Design review of a nanobody against HypA

The target was the hydrogenase maturation factor HypA from unclassified Candidatus Margulisiibacteriota, possibly one domain of it: MLINESTVMHEMSIAQNIMDLCLEEGKKAKAEKIIKINIRIGRLTGIVSDSLTFCFDIMKEGTIADNAEMMIITNPVRLRCKKCETEYVVDDLPWMCANCDSLRYSIISGNEFYIESIELE

The starting nanobody, numbered sequentially rather than by an antibody scheme, was: EVQLVESGGGQVETGGSLRLSCQASGSQFGLILTAWFRQRPGKEREFVATIMFRSDRITYGSSVKGRFTISRDNAKSTVYLQMNSLKPEDTAVYYCYARGDDHSSWGQGTQVTVSS

The two are predicted to dock like this:
Amino acid sequence: MLINESTVMHEMSIAQNIMDLCLEEGKKAKAEKIIKINIRIGRLTGIVSDSLTFCFDIMKEGTIADNAEMMIITNPVRLRCKKCETEYVVDDLPWMCANCDSLRYSIISGNEFYIESIELE
Amino acid sequence: EVQLVESGGGQVETGGSLRLSCQASGSQFGLILTAWFRQRPGKEREFVATIMFRSDRITYGSSVKGRFTISRDNAKSTVYLQMNSLKPEDTAVYYCYARGDDHSSWGQGTQVTVSS
């Protein structure tokens, strides 16, 4: 995969934020090691999981996260129909209610990005 | 809410070209992307091309890649579909589609007919 400079800088900034949060939580818990970091990323964020993992693996050296494994789960785009209240998942365009074909919706999930859990020692 | 009006359809011989236009009006707040779909006789509506509103990211359907070009003129609130090397299989009603933060919109469609 060819990664341009713009894409790498974006994921590097995100990886730095993850590292800072994990180290802070490890410090609060007085942990000796961070073992695993479980992350949820919504499909609408556009974040490339492999690029994020690559950036994190570089940054973790020499920290208590040195041997940590980053686990990323991509969350689908989930919508709620504004007409019939049906909740539905979309993979591709068009975005249209699976029950009543309404073109009006609210986004339930797909934009989120968060650390779900951190495993410490 | 955004309203979409297609134009530029018509009849053309095999190998010819047409340029479709999709004019957007109304509220374009929260607009994310514009796409072209088409519905061939007896078939379901199928994806043709999409262009992002705030970037130049473009995607084409495999059957039109290399022959069709999508483009955008933000000053005119218009998205274009340049169709070259047209084939009888391209005969369809072409629809403009827009996706936003909380709704999508379809245009009414424009007929393209490619004769042998």

All structures and outcomes described here are computed predictions, and none has been checked by experiment.

The first variant changed the binder's Asp101 to Leu and Ser104 to Asp, both in CDR3. Asp101 had grazed target Tyr105 and Ile107, while Ser104 had packed against target Leu103, paired with its backbone and hydrogen-bonded to Tyr105. Predicted binding was far weaker, and the starting design remained the parent sequence. No reliable pose emerged, perhaps because a charge at 104 suited those largely nonpolar neighbors poorly.

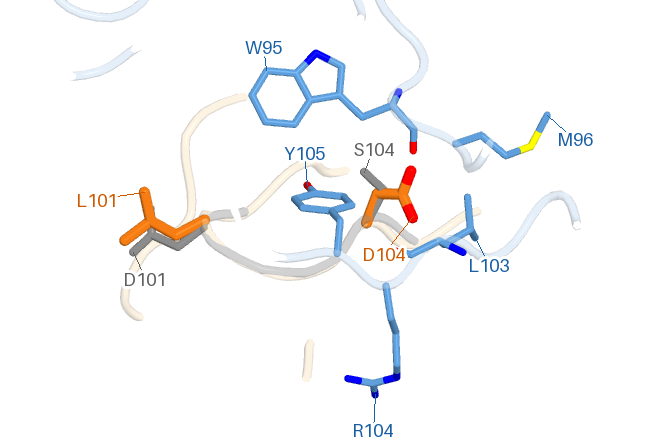
Ser104 to Asp and Asp101 to Leu, overlaid on the parent pose near target Trp95, Leu103 and Tyr105, with old side chains gray, new ones orange and target residues blue. Each close-up shows one of several predicted models, with close polar atoms joined by dashes; only those that persist from model to model count as bonds in the text.

Next came Arg99 to Val, at a CDR3 position resting on target Trp95, with Ser104 to Met beside target Leu103 and Tyr105. The pair was predicted to stabilize the complex, and this variant became the parent sequence. Val99 kept the Trp95 contact, and Met104 lay against target Trp95, Leu103 and Tyr105 with its backbone bond intact. The pose shifted, bringing binder Ile32 and Met52 onto target Leu44 and taking binder Trp106 off Leu103. Nonpolar side chains plausibly suited the surface around Trp95, though neither mutation was tested alone.

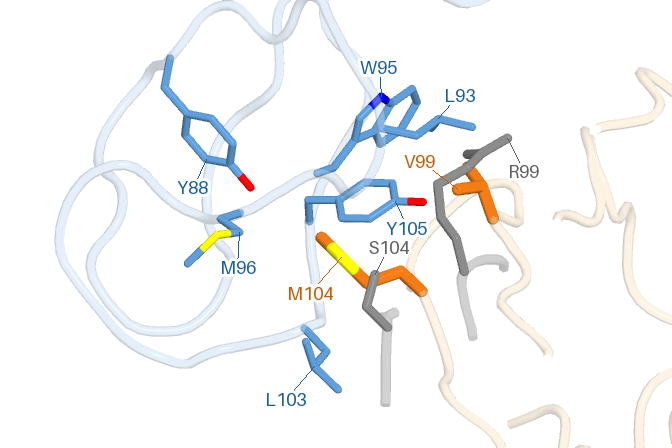
Arg99 to Val and Ser104 to Met, with target Leu93, Trp95, Leu103 and Tyr105.

Arg57 to Tyr in CDR2 was paired with Asp102 to Pro in CDR3. On the target, Arg57 had formed a salt bridge with Glu11, bonded to the Gly46 backbone and touched Val48; Asp102 had bridged to Lys82 and Arg104 and paired with the Tyr105 backbone. The mutations were expected to reduce affinity sharply, and the binder could not be placed with confidence. Both charges were gone and proline lacks a backbone NH, so either mutation could have been responsible.

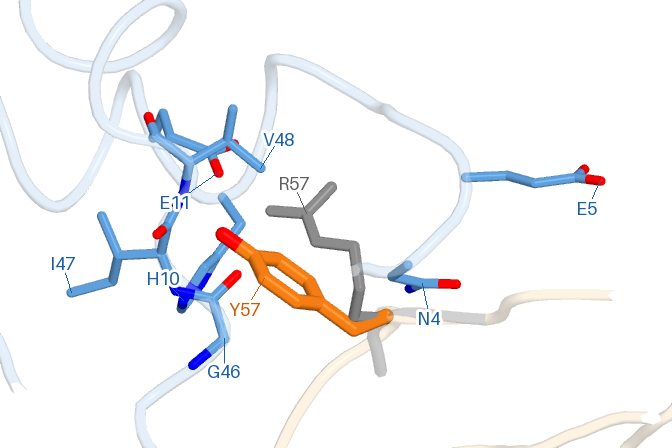
Arg57 to Tyr, overlaid on the parent pose near target Glu11, Gly46 and Val48.

Another variant combined Ala35 to Pro in CDR1, at the edge of target Leu93, with Asp56 to Val in CDR2, which had no lasting partner. It was predicted to impair binding severely. Pro35 packed against Leu93 and Val56 against target Ser6 and Thr7, but binder Arg57 lost its bond to target Gly46. Proline may have strained the backbone at a cost the added packing could not repay.

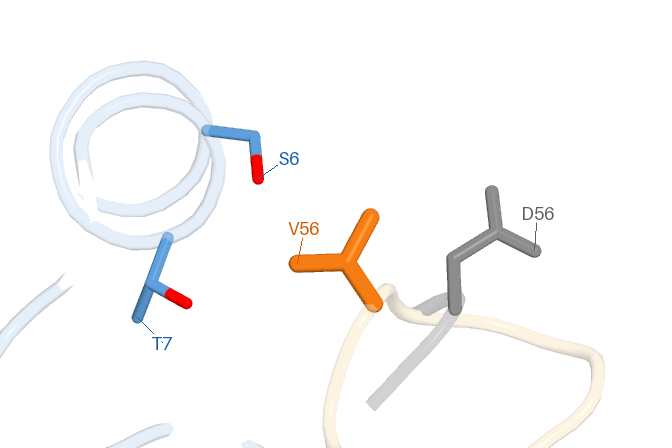
Asp56 to Val, with target Ser6 and Thr7.

Ile58 to Thr altered a CDR2 residue with no regular contact, and the accompanying Asp101 to Arg altered one that skimmed target Tyr105 and Ile107. Predicted binding was weaker. Neither new residue gained a partner, and binder Met52 left target Leu44 and Gly46. The charge reversal may have disturbed how the loops were seated.

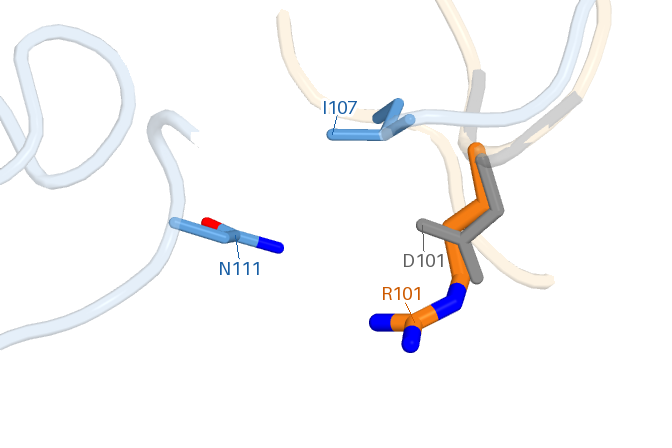
Asp101 to Arg, with target Ile107 and Asn111.

The same lightly engaged CDR3 site was then changed by Asp101 to Gly, alongside Thr59 to Tyr at a noncontacting CDR2 position. This was predicted to destabilize the complex greatly. Binder Thr50 reached target Leu93 and binder Met104 reached target Met96, but Met52 lost its packing and Arg57 its bond to target Gly46. A looser CDR3 or a bulkier CDR2 could have caused this rearrangement.

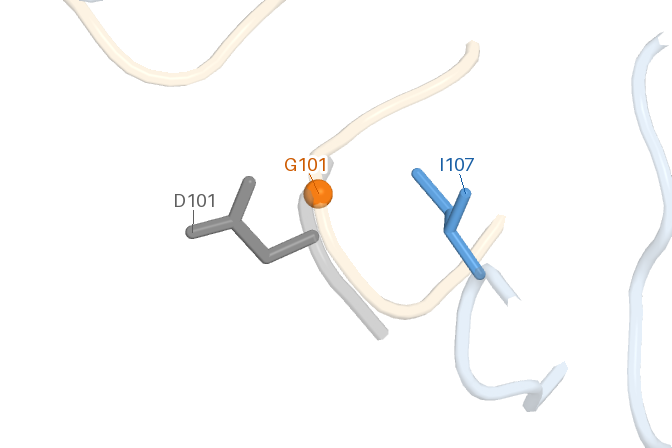
Asp101 to Gly, with target Ile107.

Arg57 to Glu reversed the charge facing target Glu11, while Tyr97 to Ile replaced a CDR3 ring that had covered target Leu93 and Pro94 and bonded to the Trp95 backbone. Together they were expected to reduce affinity. In a shifted pose, Glu57 had no stable partner and Ile97 retained only Leu93. Repulsion from Glu11 and loss of the tyrosine's ring and hydroxyl were both plausible causes.

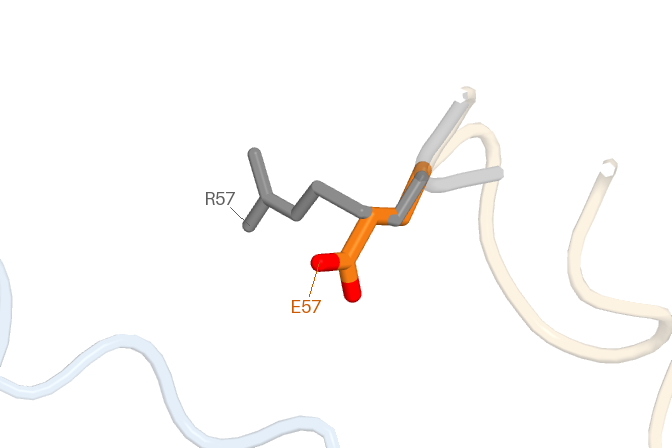
Arg57 to Glu, with the parent binder overlaid on the variant's pose.

Within CDR2, Arg54 to Pro was tried with Ile58 to Val. Arg54 had only brushed target Asn111, and Ile58 had no steady partner. Predicted binding was essentially unchanged, and the parent sequence was kept. Neither new residue engaged the target, and binder Glu1 lost its salt bridge to target Arg104, suggesting that this bridge contributed little.

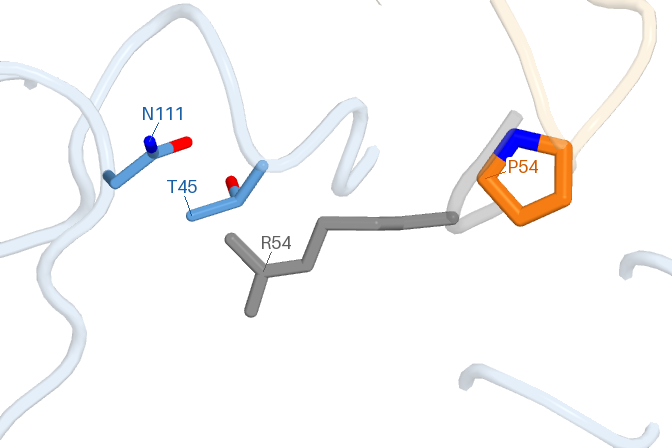
Arg54 to Pro, with target Thr45 and Asn111.

Asp56 to Glu and Thr59 to Ser followed, at two binder positions without persistent contacts. Expected affinity stayed about level, and neither was carried forward. Glu56 just reached target Asn4 and Ser59 remained free, as might be expected of conservative changes at the rim of an interface.

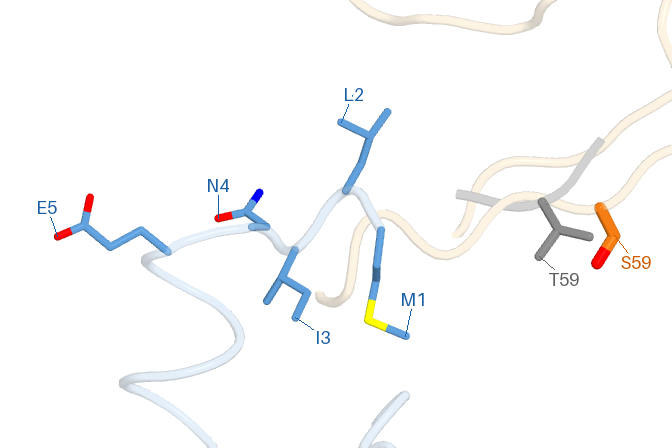
Thr59 to Ser, with target residues Met1 through Glu5.

The next variant carried Arg57 to Ile, opposite target Glu11, Gly46 and Val48, and Gly100 to Glu, where the CDR3 backbone bonded to target Tyr105. It was predicted to impair binding. Glu100 preserved the backbone bond, whereas Ile57 merely rested against Gly46. The missing salt bridge and hydrogen bond were the likeliest explanation, in line with the other replacements of Arg57.

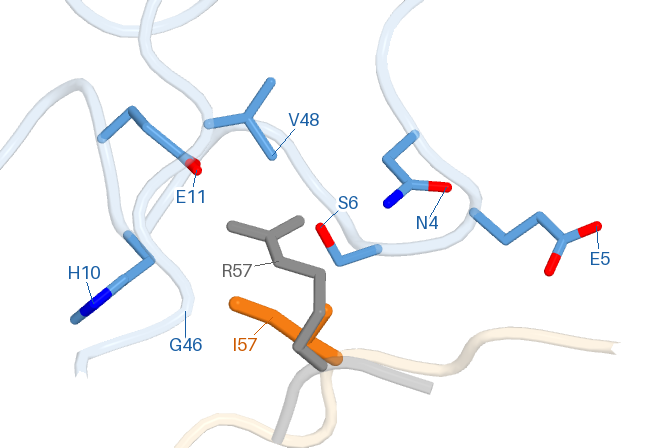
Arg57 to Ile, with target His10, Glu11, Gly46 and Val48.

Met52 to Tyr, over target Leu44 and Gly46, was combined with Asp101 to Met, near target Tyr105 and Ile107. The predicted stability of the complex hardly moved, so the parent sequence stood. Tyr52 kept both contacts and Met101 stayed peripheral. Binder Arg54 and Ser55 gained bonds to the backbones of target Asn111 and Thr45, respectively, possibly offset by Arg57 losing its bond to Gly46.

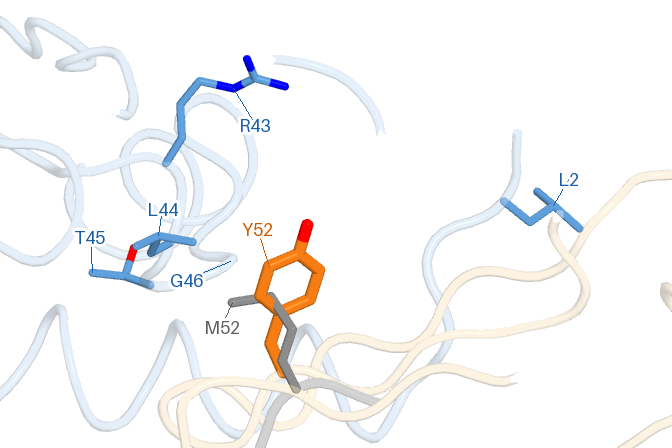
Met52 to Tyr, with target Arg43, Leu44, Thr45 and Gly46.

Asp56 to Asn and Ile58 to Asn again involved CDR2 residues without firm target partners. Predicted binding was about the same, and the variant was not adopted. Neither asparagine found a contact, and the bridge from binder Glu1 to target Arg104 once more disappeared at no evident cost.

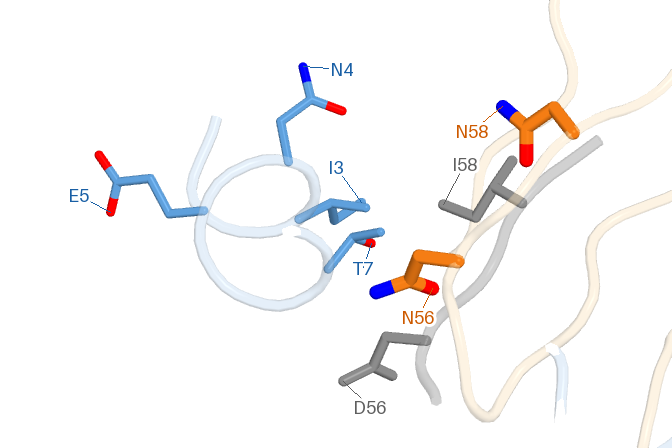
Asp56 to Asn and Ile58 to Asn, with target Ile3, Asn4, Glu5 and Thr7.

Met52 to Leu was then made with Met104 to Ser, which restored the starting residue there. Met52 had touched target Leu44 and Gly46, and Met104 had spanned target Trp95, Leu103 and Tyr105. This variant was expected to enhance affinity and became the parent sequence. Leu52 kept only Leu44, and Ser104 only the backbone bond to Leu103. However, binder Arg54 now packed against target Thr45 and bonded to the Asn111 backbone, while binder Ser55 bonded to the Thr45 backbone. Leucine may have let CDR2 settle more closely, and methionine's packing at 104 appeared dispensable.

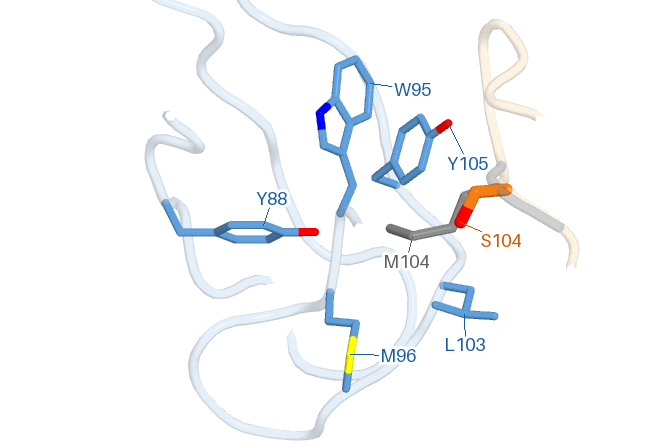
Met104 to Ser, with target Trp95, Met96, Leu103 and Tyr105.

On this background, Ile32 to Pro changed a CDR1 contact with target Leu44, and Tyr97 to Leu changed the residue engaging target Leu93, Pro94 and Trp95. Weaker binding was predicted. Pro32 touched both Leu44 and Trp95, but Leu97 held only Pro94, and binder Phe37, Leu52 and Arg54 each lost a contact. An aliphatic residue at 97 again seemed unable to replace tyrosine, although the proline may have contributed.

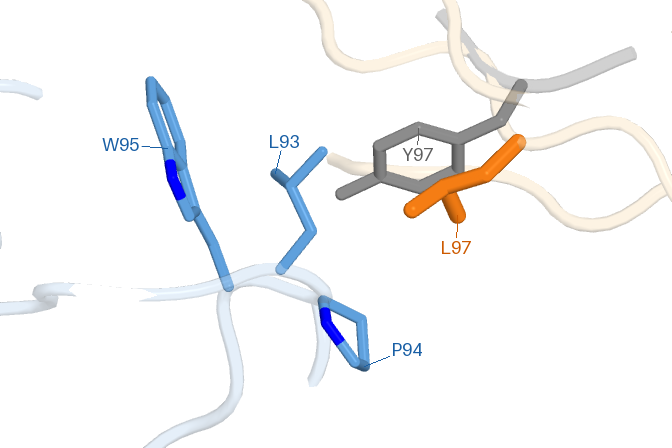
Tyr97 to Leu, with target Leu93, Pro94 and Trp95.

Thr50 to Phe, at a CDR2 position just within reach of target Leu93, came with Leu52 to Met over target Leu44. The combination was predicted to destabilize the complex. Phe50 packed against Leu93 and Met52 regained target Gly46, yet binder Arg54 and Ser55 lost their hold on target Thr45 and the Asn111 backbone. This supported the idea that methionine at 52 disfavored those contacts, which had appeared with both leucine and tyrosine.

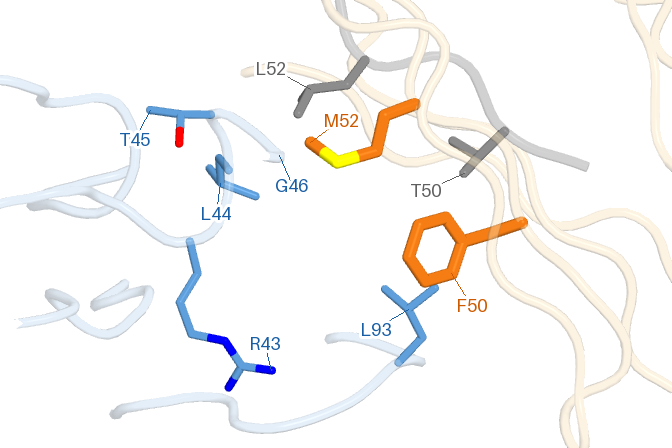
Thr50 to Phe and Leu52 to Met, with target Leu44, Thr45, Gly46 and Leu93.

Leu33 to Phe in CDR1 and Tyr97 to Thr altered two residues sharing target Leu93, with Tyr97 also engaging Pro94 and Trp95. Predicted binding was much weaker, and no dependable pose was found. Threonine was probably too short to stand in for tyrosine, and phenylalanine may have crowded Leu93.

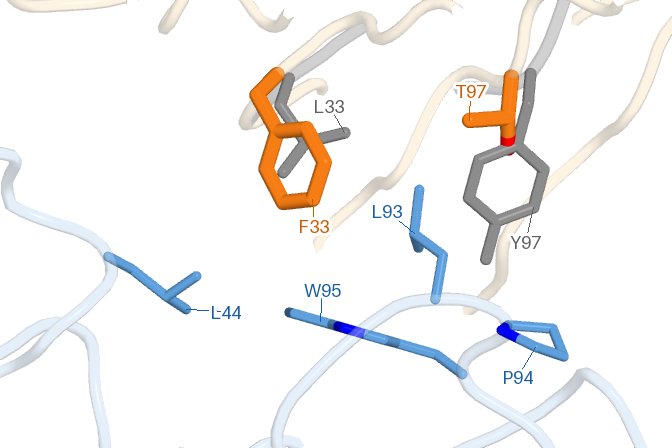
Leu33 to Phe and Tyr97 to Thr, overlaid on the parent pose near target Leu44, Leu93, Pro94 and Trp95.

Leu33 to Ala, against target Leu93, was paired with Ser104 to Ala, whose backbone bonded to target Leu103. These mutations were expected to reduce affinity. Ala104 kept that bond and added packing, but Ala33 scarcely reached Leu93. Although binder Ile32 and Val99 gained contacts, Leu52 and Arg54 lost some, suggesting that the smaller residue at 33 let CDR2 slip.

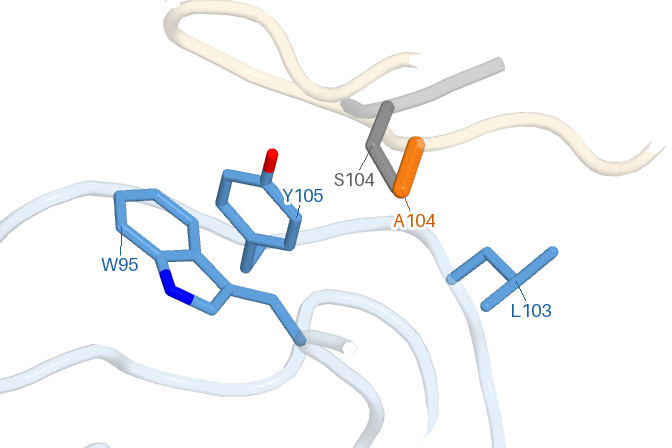
Ser104 to Ala, with target Trp95, Leu103 and Tyr105.

Ala35 to Leu was tested with Ser55 to Thr. Ala35 had lightly touched target Leu93, while Ser55 had nestled against target His10 and Gly46 and bonded to the Thr45 backbone. The variant was predicted to impair binding greatly. With no trustworthy pose, contacts could not explain the result, though added bulk at either small residue may have caused crowding.

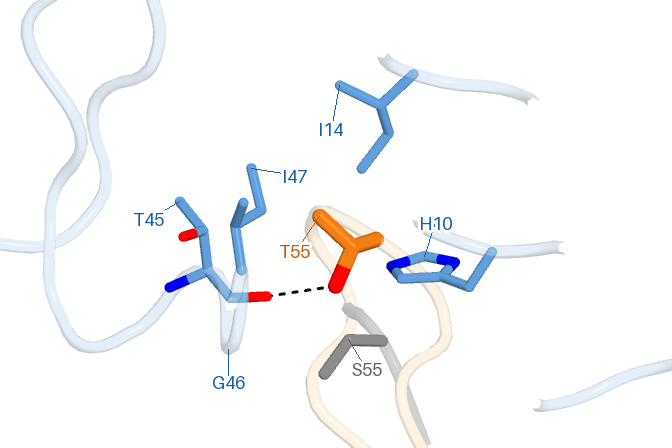
Ser55 to Thr, overlaid on the parent pose near target His10, Thr45 and Gly46.

The best design overall differed from the start by Met52 to Leu and Arg99 to Val. Its predicted binding was far stronger than the starting nanobody's, with moderate confidence in the modelled interface. Its sequence was: EVQLVESGGGQVETGGSLRLSCQASGSQFGLILTAWFRQRPGKEREFVATILFRSDRITYGSSVKGRFTISRDNAKSTVYLQMNSLKPEDTAVYYCYAVGDDHSSWGQGTQVTVSS

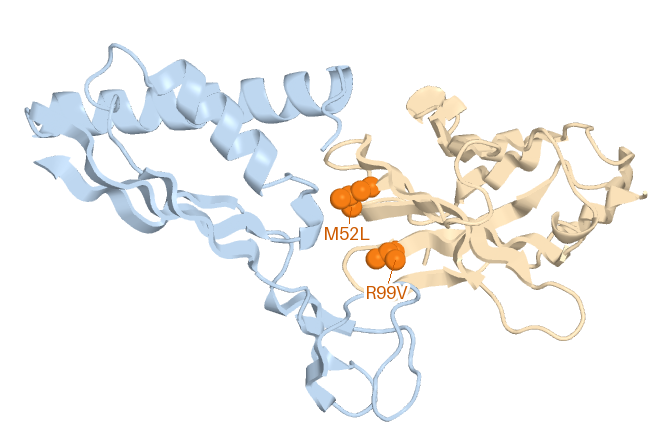
The final complex, with the target pale blue, the binder pale orange, and binder Leu52 and Val99 as orange spheres.

Taken together, the predictions favored nonpolar cover for target Leu93, Pro94 and Trp95, supplied by binder Leu33, Phe37, Val99, Trp106 and a hydrogen-bonding Tyr97. They also favored CDR3 backbone bonds to target Leu103 and Tyr105, with an acidic residue at binder 102 facing target Lys82 and serine sufficient at binder 104. Binder Ile32 and Leu52 provided aliphatic packing against target Leu44, Arg54 and Ser55 made hydrogen bonds to target Asn111 and Thr45, and Arg57 set a positive charge against target Glu11.

Conservative changes at binder 56, 58 and 59 were tolerated without predicted gain. The predictions disfavored variants that replaced Arg57, Tyr97 or Leu33, enlarged Ala35 or Ser55, or put proline at 102 or aspartate at 104, as well as most that altered Asp101. Because mutations always came in pairs, these assignments remained inferences, but extra nonpolar contact repeatedly failed to compensate when CDR2 lost its hydrogen bonds to the target.